The target is the EKC/KEOPS complex subunit CGI121 from Coccidioides immitis.

Target sequence: MSLIETHHLSYLPESHPVHVALYRDLQNASFLREQLLAGNTEFEYAFIDASMIFSRNHIFAAIFRAVRDYINNRLKSKNVHSEIVFSLGGSNNIADAFRRFGISESTRDLLVVKVSTAPEITHESVSKHLEHNIKALPCPFTEESLASMTDRARLRKVYKFGSVGADTFKRLDEVEQGKNGSETTKEAARKHIDMLLMGAIAIRGAT

Starting minibinder sequence: VPQWEVNFLESFLRLVDNAAERELRRLGGDGNLAARRAVEEKRRRYKARVREFFYMLFEVEDDQ

The predicted pose of the binder on its target:
């Protein structure tokens, strides 16, 4: 049983809601990858390695950019779902984005995104299809779940933040390790990381 | 709004402006007007997205 969230994003049409599901202990990564590589349109999802997602805001930034580009006929990849994976990348290289953020043979924590590109794609239809096809444990799509999955060291290296970015991640680690860290201070540090990631997603292609 | 957040927003906006200015220089002083308009439209679009993302972050925090 999946714990799917359906979102109607601000500034995007009501006709394109977005469905998000989070899983742990994925057992059938190879099967899912095979469906994508074969071009099976029934499996047109964004299958994302959740270890590369820092926060809800991080993935929603990529979703927002991809859906906006879809609506405005500016996709660089094959469809809106591949565009979400591409938008997570810090470079203009589509293959690198898929290698770094997409499902791999070793993926154990999976984030799945489906955009309703047609009226038959609904919360119910997506829930049923994922329940049948994803061999994993459903997980609530929460900041706590993502924090338990995120590989911060790899994320830092992939986004290639300079010394300012490295100091920001170091500061977050120090606050979370309990040096007088209030919840407000931890939230501020996490928000700082969100800004770095969302900014990188926003400006890819401009520089 | 804390000062570090403003500093990050301004930094990203500056990166977009710098990229646009570089491209305008490469097109030359009497470059194709349509190409120059495309650069300016891209600049506007990317800066709007930068602002939308930072406001989206604040709105999420306010709703909680």
């Amino acid at each position: 049983m999946s714990l799917i969230e359906t979102h109607h994003l601000s500034y995007l049409p009501e006709s394109h809601p977005v469905h998000v599901a989070l899983y742990r202990d994925l057992q059938n990564a190879s099967f899912l990858r095979e469906q994508l590589l074969a071009g099976n349109t029934e499996f047109e999802y964004a299958f994302i390695d959740a270890s590369m997602i820092f926060s809800r805001n991080h993935i929603f930034a990529a979703i927002f950019r991809a859906v906006r580009d879809y609506i405005n006929n500016r996709l660089k990849s094959k469809n809106v779902h591949s565009e979400i994976v591409f938008s997570l990348g810090g470079s203009n290289n589509i293959a690198d984005a898929f290698r770094r953020f997409g499902i791999s043979e070793s993926t154990r924590d999976l984030l799945v995104v489906k955009v309703s590109t047609a009226p038959e794609i609904t919360h119910e239809s997506v829930s049923k299809h994922l329940e049948h096809n994803i061999k994993a444990l459903p997980c609530p799509f929460t900041e706590e779940s993502l924090a338990s999955m995120t590989d911060r060291a790899r994320l830092r290296k992939v986004y290639k933040f300079g010394s300012v970015g490295a100091d920001t991640f170091k500061r977050l680690d120090e606050v979370e390790q309990g040096k007088n860290g209030s919840e407000t201070t931890k939230e501020a540090a996490r928000k700082h990381i969100d800004m770095l990631l969302m900014g990188a997603i926003a400006i890819r292609g401009a520089t | 709004v804390p000062q570090w957040e403003v500093n990050f927003l301004e930094s990203f906006l500056r990166l977009v402006d710098n990229a646009a200015e570089r491209e305008l220089r490469r097109l030359g002083g009497d470059g194709n007007l349509a190409a120059r308009r495309a650069v300016e439209e891209k600049r506007r679009r990317y800066k709007a997205r930068v602002r939308e993302f930072f406001y989206m972050l604040f709105e999420v925090e306010d709703d909680q």

Every structure and binding effect described here was predicted by computation rather than measured.

## Trial 1: Tyr46

The predicted effect of changing binder tyrosine 46 to leucine was a large drop in target engagement relative to the starting sequence. Tyr46, on the second helix, had hydrogen-bonded to target Arg65 and the Arg204 backbone while resting against Ile203, Gly205 and Ala206. Leucine's side chain cannot make those bonds, which may explain the drop, but the variant could not be placed reliably on the target. The starting sequence remained the parent sequence, the best so far and the base for the next trial.

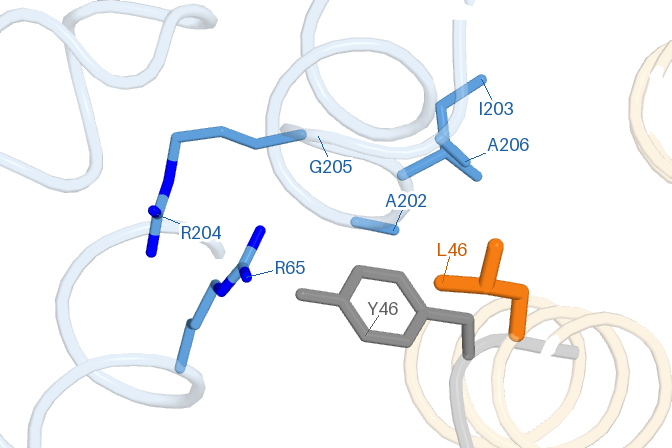
Tyrosine 46 (gray) to leucine (orange), with target residues in blue, including Arg65, Ile203 and Arg204. Throughout, dashed lines are the polar contacts of just the one model drawn; the text counts only contacts that most of the models share.

## Trial 2: Glu52

When the binder took on glutamate 52 to leucine, its predicted engagement was greatly enhanced. Glu52, on the second helix, had touched target Phe64 and formed a salt bridge with Arg68, whereas leucine lay against target Tyr11. This aromatic patch apparently preferred a hydrocarbon to a charge, even though the salt bridge from binder Arg49 to target Asp69 also disappeared. This variant became the parent sequence.

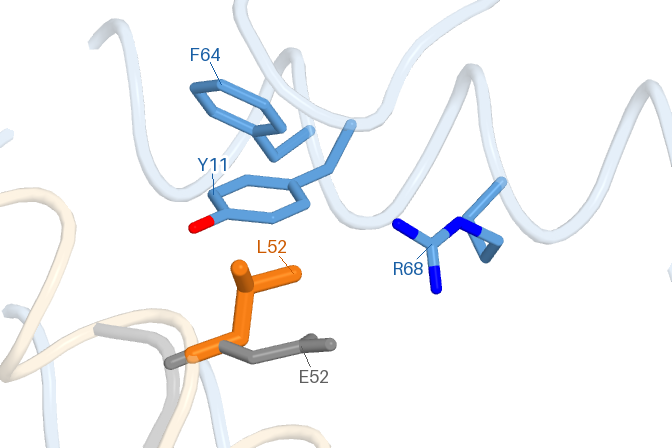
Glutamate 52 to leucine, beside target Tyr11, Phe64 and Arg68.

## Trial 3: Leu57

Leucine 57 to phenylalanine was favorable for predicted binding. Late in the second helix, leucine had contacted target Lys191, Met195 and Met198. The ring instead met target Asn57, Phe60 and Ala61, while binder Phe58 picked up target Asp194 and Met198, and binder Arg49 recovered its salt bridge. The neighboring rings probably covered more hydrophobic surface between them. The substitution was carried forward.

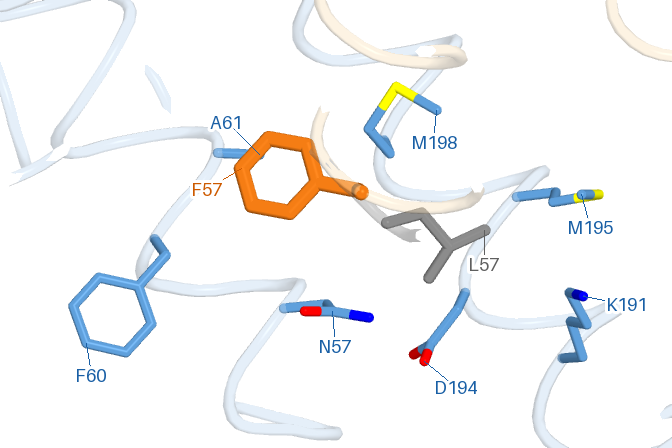
Leucine 57 to phenylalanine, with target Asn57, Phe60, Ala61, Met195 and Met198.

## Trial 4: Phe58

Computed affinity following phenylalanine 58 to methionine turned out essentially unchanged. Methionine kept this second-helix position against target Lys191, Asp194, Met195 and Met198 and added a backbone hydrogen bond to Lys191. A flexible hydrophobic chain seemed able to stand in for the ring, but the parent sequence kept Phe58.

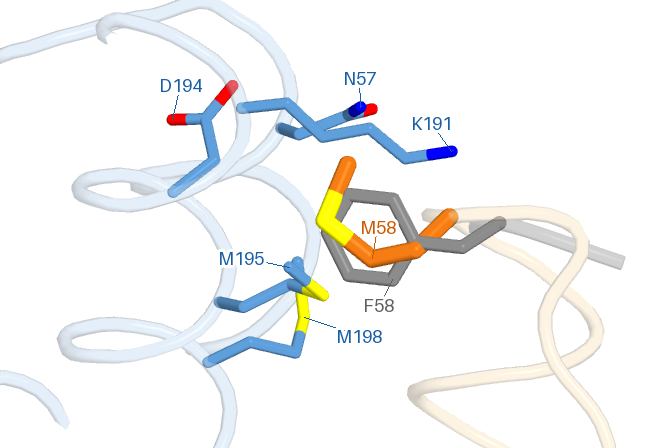
Phenylalanine 58 to methionine, near target Lys191, Asp194, Met195 and Met198.

## Trial 5: Met56

The way I read the prediction, methionine 56 to lysine was a non-event for binding. Both side chains reached from the second helix to target Tyr11 and Phe64, and lysine added hydrogen bonds to the side chain and backbone of target Ser10. Those gains may have been offset elsewhere, as binder Arg49 lost its bond to the target Ala202 backbone. Lysine was not adopted.

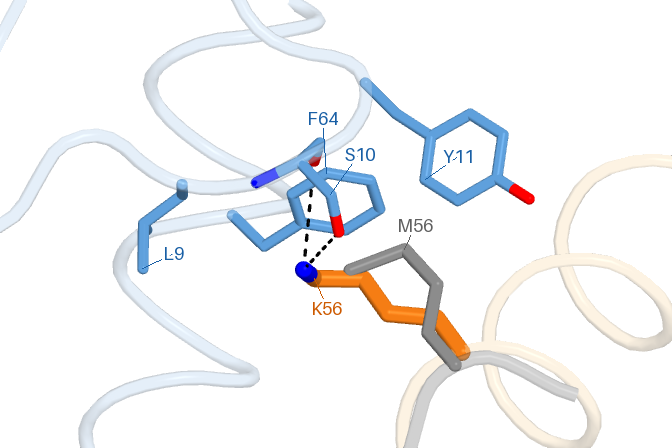
Methionine 56 to lysine, alongside target Ser10, Tyr11 and Phe64.

## Trial 6: Leu52 and Met56

After leucine 52 to isoleucine and methionine 56 to isoleucine, the binder showed parity in predicted affinity with the parent sequence. Ile52 held on to target Phe64 but lost Tyr11, while Ile56 touched both, as methionine had. The patch appeared to accept different aliphatic shapes. Neither substitution was retained.

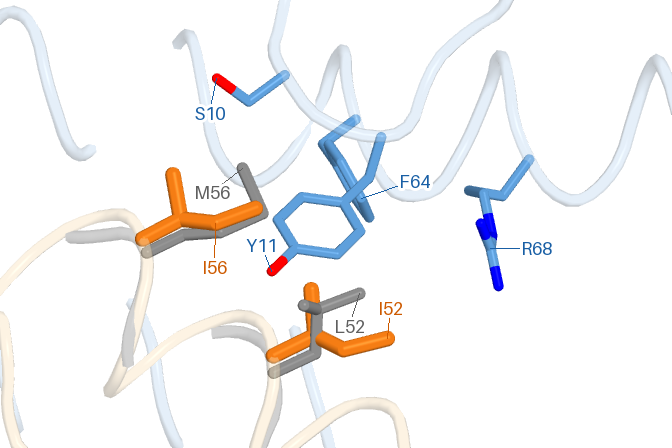
Leucine 52 and methionine 56 each to isoleucine, with target Tyr11, Phe64 and Arg68.

## Trial 7: Phe53 and Met56

The joint effect of phenylalanine 53 to methionine and methionine 56 to valine was improved predicted engagement over the parent sequence. Met53, on the second helix, kept the ring's contacts with target Ala61, Phe64, Met198 and Ala202 but not Arg65. Val56 still met target Tyr11 and Phe64, and binder Phe57 now reached Phe64 too. Smaller side chains may have let the helix settle more comfortably, though neither substitution could be credited separately. Both entered the parent sequence.

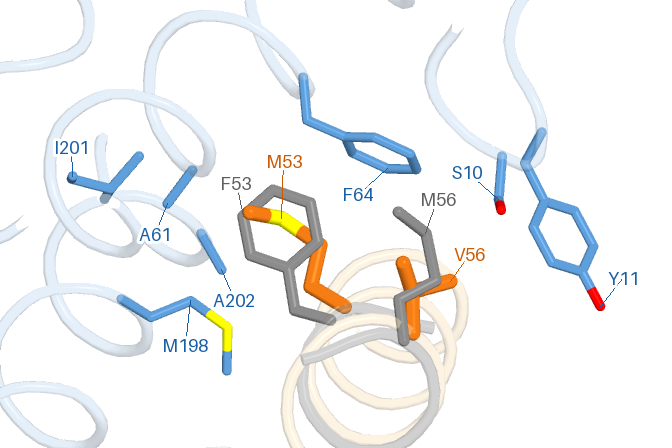
Phenylalanine 53 to methionine and methionine 56 to valine, with target Tyr11, Ala61, Phe64, Met198 and Ala202.

## Trial 8: Trp4 and Tyr46

When the binder took on tryptophan 4 to tyrosine and tyrosine 46 to glutamate, its modelled engagement was slightly impaired. Trp4, on the first helix, had covered target Lys191, His192 and Met195, but Tyr4 found no lasting partner. Glu46 lost the tyrosine's hydrogen bonds and touched only target Ala206.

The penalty was much milder than for leucine at position 46, perhaps because an acid suits the nearby target arginines better. With two substitutions and a different parent sequence, that reading was tentative. Both were dropped.

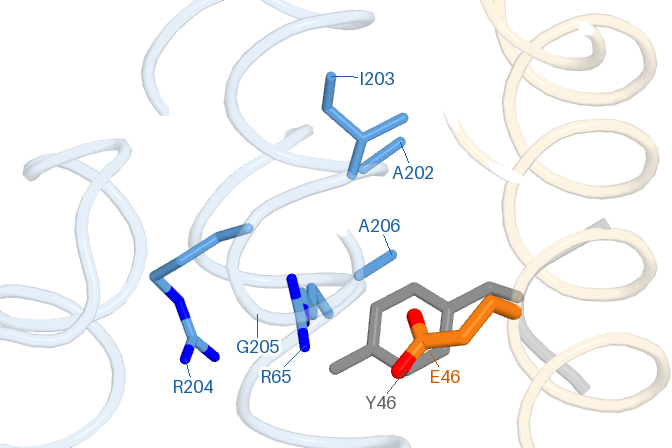
Tyrosine 46 to glutamate, near target Arg65, Arg204 and Ala206.

## Trial 9: Phe58

Phenylalanine 58 to histidine was strongly unfavorable for predicted binding. Histidine made no stable contact where phenylalanine had lain against target Lys191, Asp194, Met195 and Met198. On the first helix, binder Glu5 and Phe8 also lost target Met195 and His192, respectively. Since methionine had been tolerated here, the likely problem was histidine's polarity. Phe58 stayed.

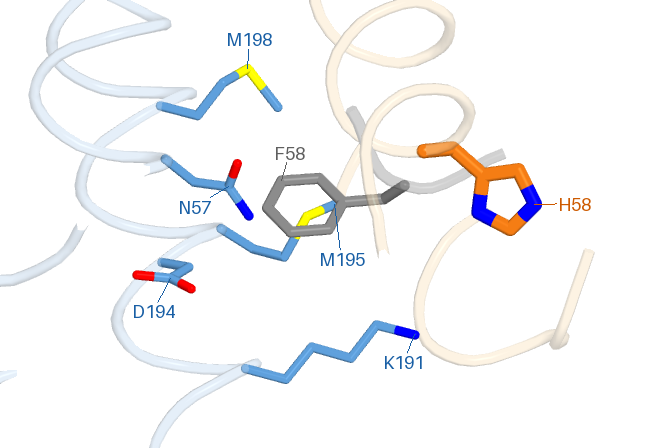
Phenylalanine 58 to histidine, with target Lys191, Asp194, Met195 and Met198.

## Trial 10: Tyr55

Predicted affinity following tyrosine 55 to phenylalanine came out about the same. This second-helix tyrosine had only grazed target Tyr11, and phenylalanine leaned on it more fully. Binder Ser11, Phe12 and Leu15 also gained contact with target Val164. The contacts did not explain why the extra packing brought no benefit, and the parent sequence stood.

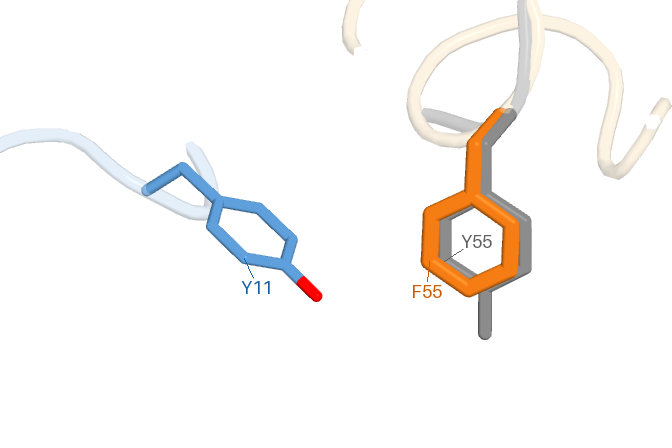
Tyrosine 55 to phenylalanine, next to target Tyr11.

## Trial 11: Phe58

As I saw it, phenylalanine 58 to leucine made no real difference to computed binding. Leucine still nestled against target Asp194, Met195 and Met198, and exchanged packing on Lys191 for a backbone hydrogen bond. Together with methionine and histidine, it suggested that the site needed hydrophobicity more than a ring. The substitution was not carried forward.

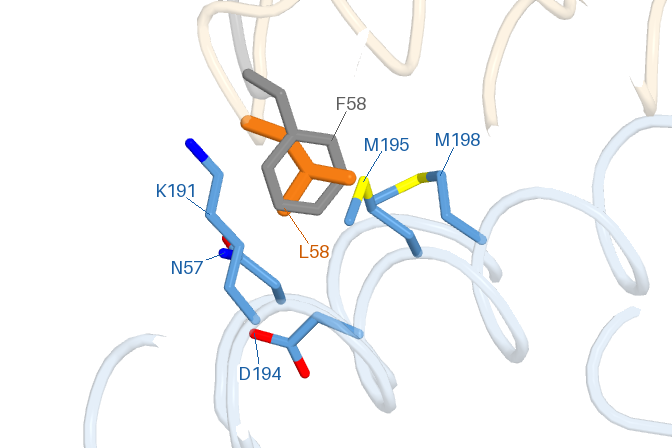
Phenylalanine 58 to leucine, beside target Lys191, Asp194, Met195 and Met198.

## Trial 12: Arg49

After arginine 49 to proline, the binder showed a large loss in predicted affinity relative to the parent sequence. Arg49 had formed a salt bridge with target Asp69, bonded to the Ala202 backbone and lain against Arg65 and Ala202. Proline kept none of this, and binder Leu15 and Val16 came away from target Ile203. Proline lacks the amide hydrogen a helix relies on, so distortion of the second helix was a plausible cause. It was discarded.

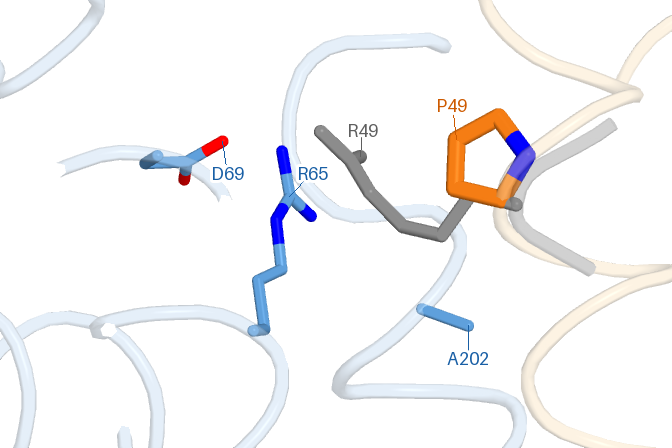
Arginine 49 to proline, near target Arg65, Asp69 and Ala202.

## Trial 13: Arg49 and Phe58

The combined effect of arginine 49 to aspartate and phenylalanine 58 to asparagine was sharply reduced predicted engagement. Asp49 traded the arginine's contacts for salt bridges with target Arg68 and Arg74. Asn58 hydrogen-bonded to target Lys191 but gave up the ring's packing, and binder Phe54 and Phe57 lost target Met198 and Phe60, respectively. A penalty for polarity at position 58 would match the histidine result, but aspartate could also have contributed. Neither was kept.

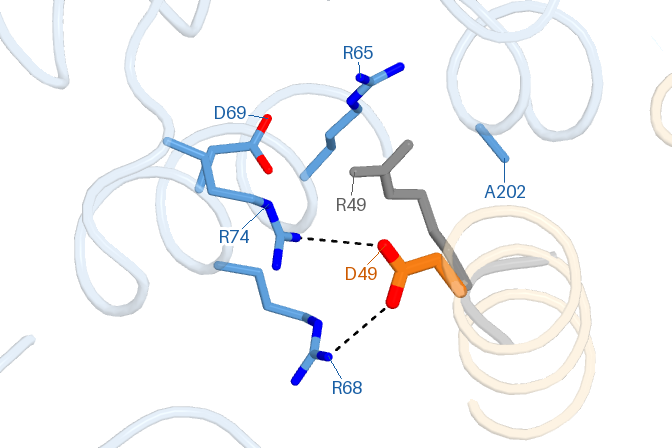
Arginine 49 to aspartate, among target Arg65, Arg68, Asp69 and Arg74.

## Trial 14: Glu5

When the binder took on glutamate 5 to isoleucine, its expected engagement was preserved. Glu5, on the first helix, had touched target Lys191 and Met195 and formed a salt bridge with the lysine. Isoleucine retained only Met195, suggesting that the charge pair contributed little. The parent sequence was left as it was.

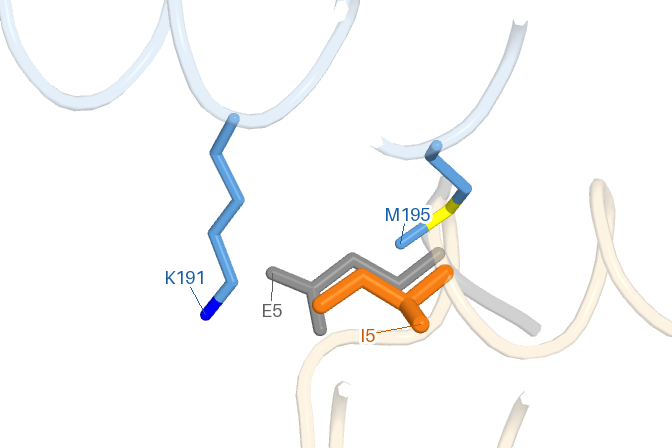
Glutamate 5 to isoleucine, beside target Lys191 and Met195.

## Trial 15: Arg49

Arginine 49 to valine was neutral for predicted binding. Valine merely brushed target Ala202, giving up the salt bridge and hydrogen bond. However, it also removed a positive charge from beside target Arg65, and binder Glu41 gained a salt bridge with target Arg74, either of which may have compensated. This made backbone disruption a likelier explanation for the proline result than the missing arginine contacts. Arg49 remained in the parent sequence.

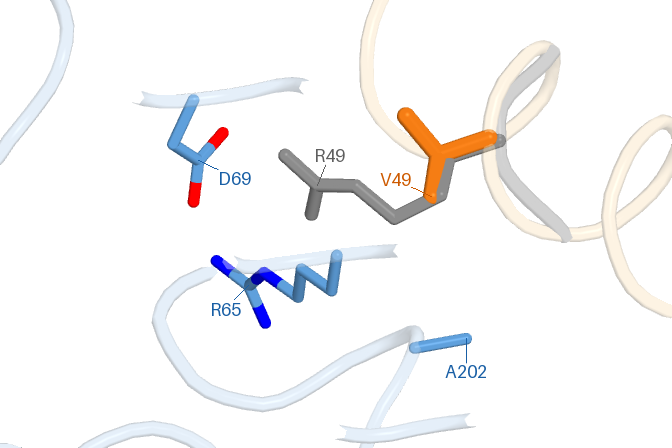
Arginine 49 to valine, with target Arg65, Asp69 and Ala202.

## Trial 16: Glu5

Modelled affinity following glutamate 5 to aspartate turned out much the same. The shorter acid kept both the salt bridge to target Lys191 and the contact with Met195. Binder Trp4 lost its packing on those two residues but gained a hydrogen bond to target His192, apparently an even trade. Aspartate was not adopted.

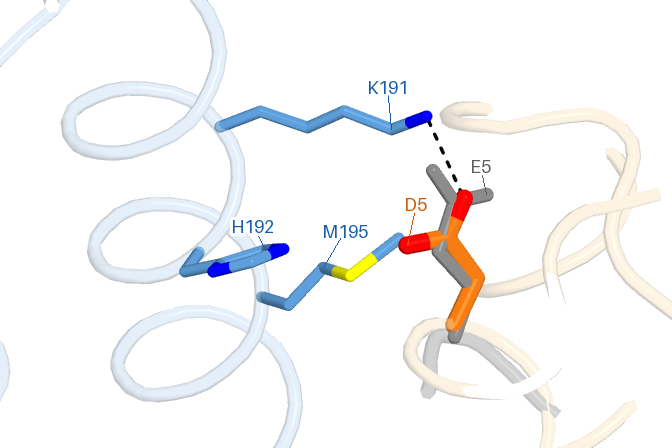
Glutamate 5 to aspartate, near target Lys191, His192 and Met195.

## Trial 17: Glu5 and Glu10

To my eye, glutamate 5 to methionine with glutamate 10 to arginine was a wash for predicted binding. Met5 lay against target Lys191 and Met195 without the salt bridge, again suggesting that the charge was dispensable. Binder position 10, also on the first helix, had no consistent target contact with either side chain. Neither substitution was retained.

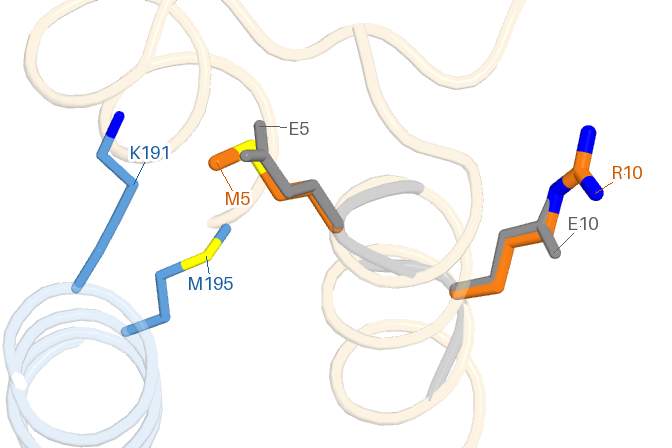
Glutamate 5 to methionine and glutamate 10 to arginine, with target Lys191 and Met195.

## What the predictions favored

The best design overall came from trial 7 and ranked far above the start in predicted binding. It carried glutamate 52 to leucine, phenylalanine 53 to methionine, methionine 56 to valine and leucine 57 to phenylalanine, and its interface was modelled with confidence.

Final sequence: VPQWEVNFLESFLRLVDNAAERELRRLGGDGNLAARRAVEEKRRRYKARVRLMFYVFFEVEDDQ

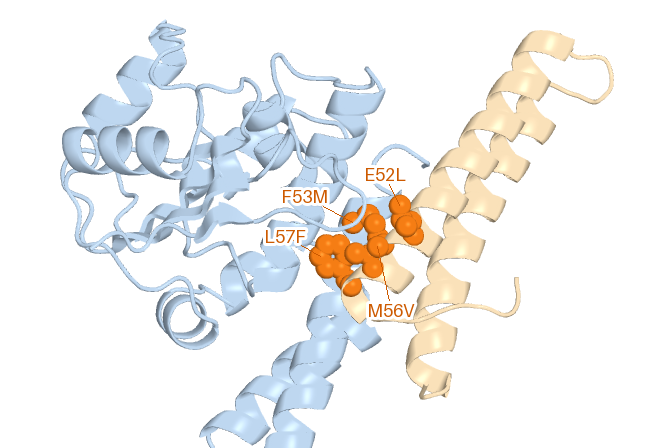
The whole final complex, with the target in pale blue, the binder in pale orange and side chains that differ from the start as orange spheres.

Above all, the predictions favored a hydrophobic face on the binder's second helix. That meant an aliphatic residue at 52 by target Tyr11 and Phe64, the pairing of Met53 with Val56, and phenylalanine at 57 against target Phe60. At 58, phenylalanine, methionine or leucine all suited target Met195 and Met198, which binder Phe54 also touched.

Tyrosine remained the preferred residue at binder position 46, where it both packed on the target's terminal residues and bonded to target Arg65. On the binder's first helix, Trp4 and Phe8 covered target His192 and Met195, while binder Phe12, Leu15 and Val16 gathered around target Ile203, although none of these was tested alone.

Binder positions 5 and 56 tolerated varied chemistry, and the salt bridges from 5 and 49 appeared optional. The choices to avoid, according to the predictions, were leucine at 46, proline within the helix at 49, a return to glutamate at 52 and a polar side chain at 58.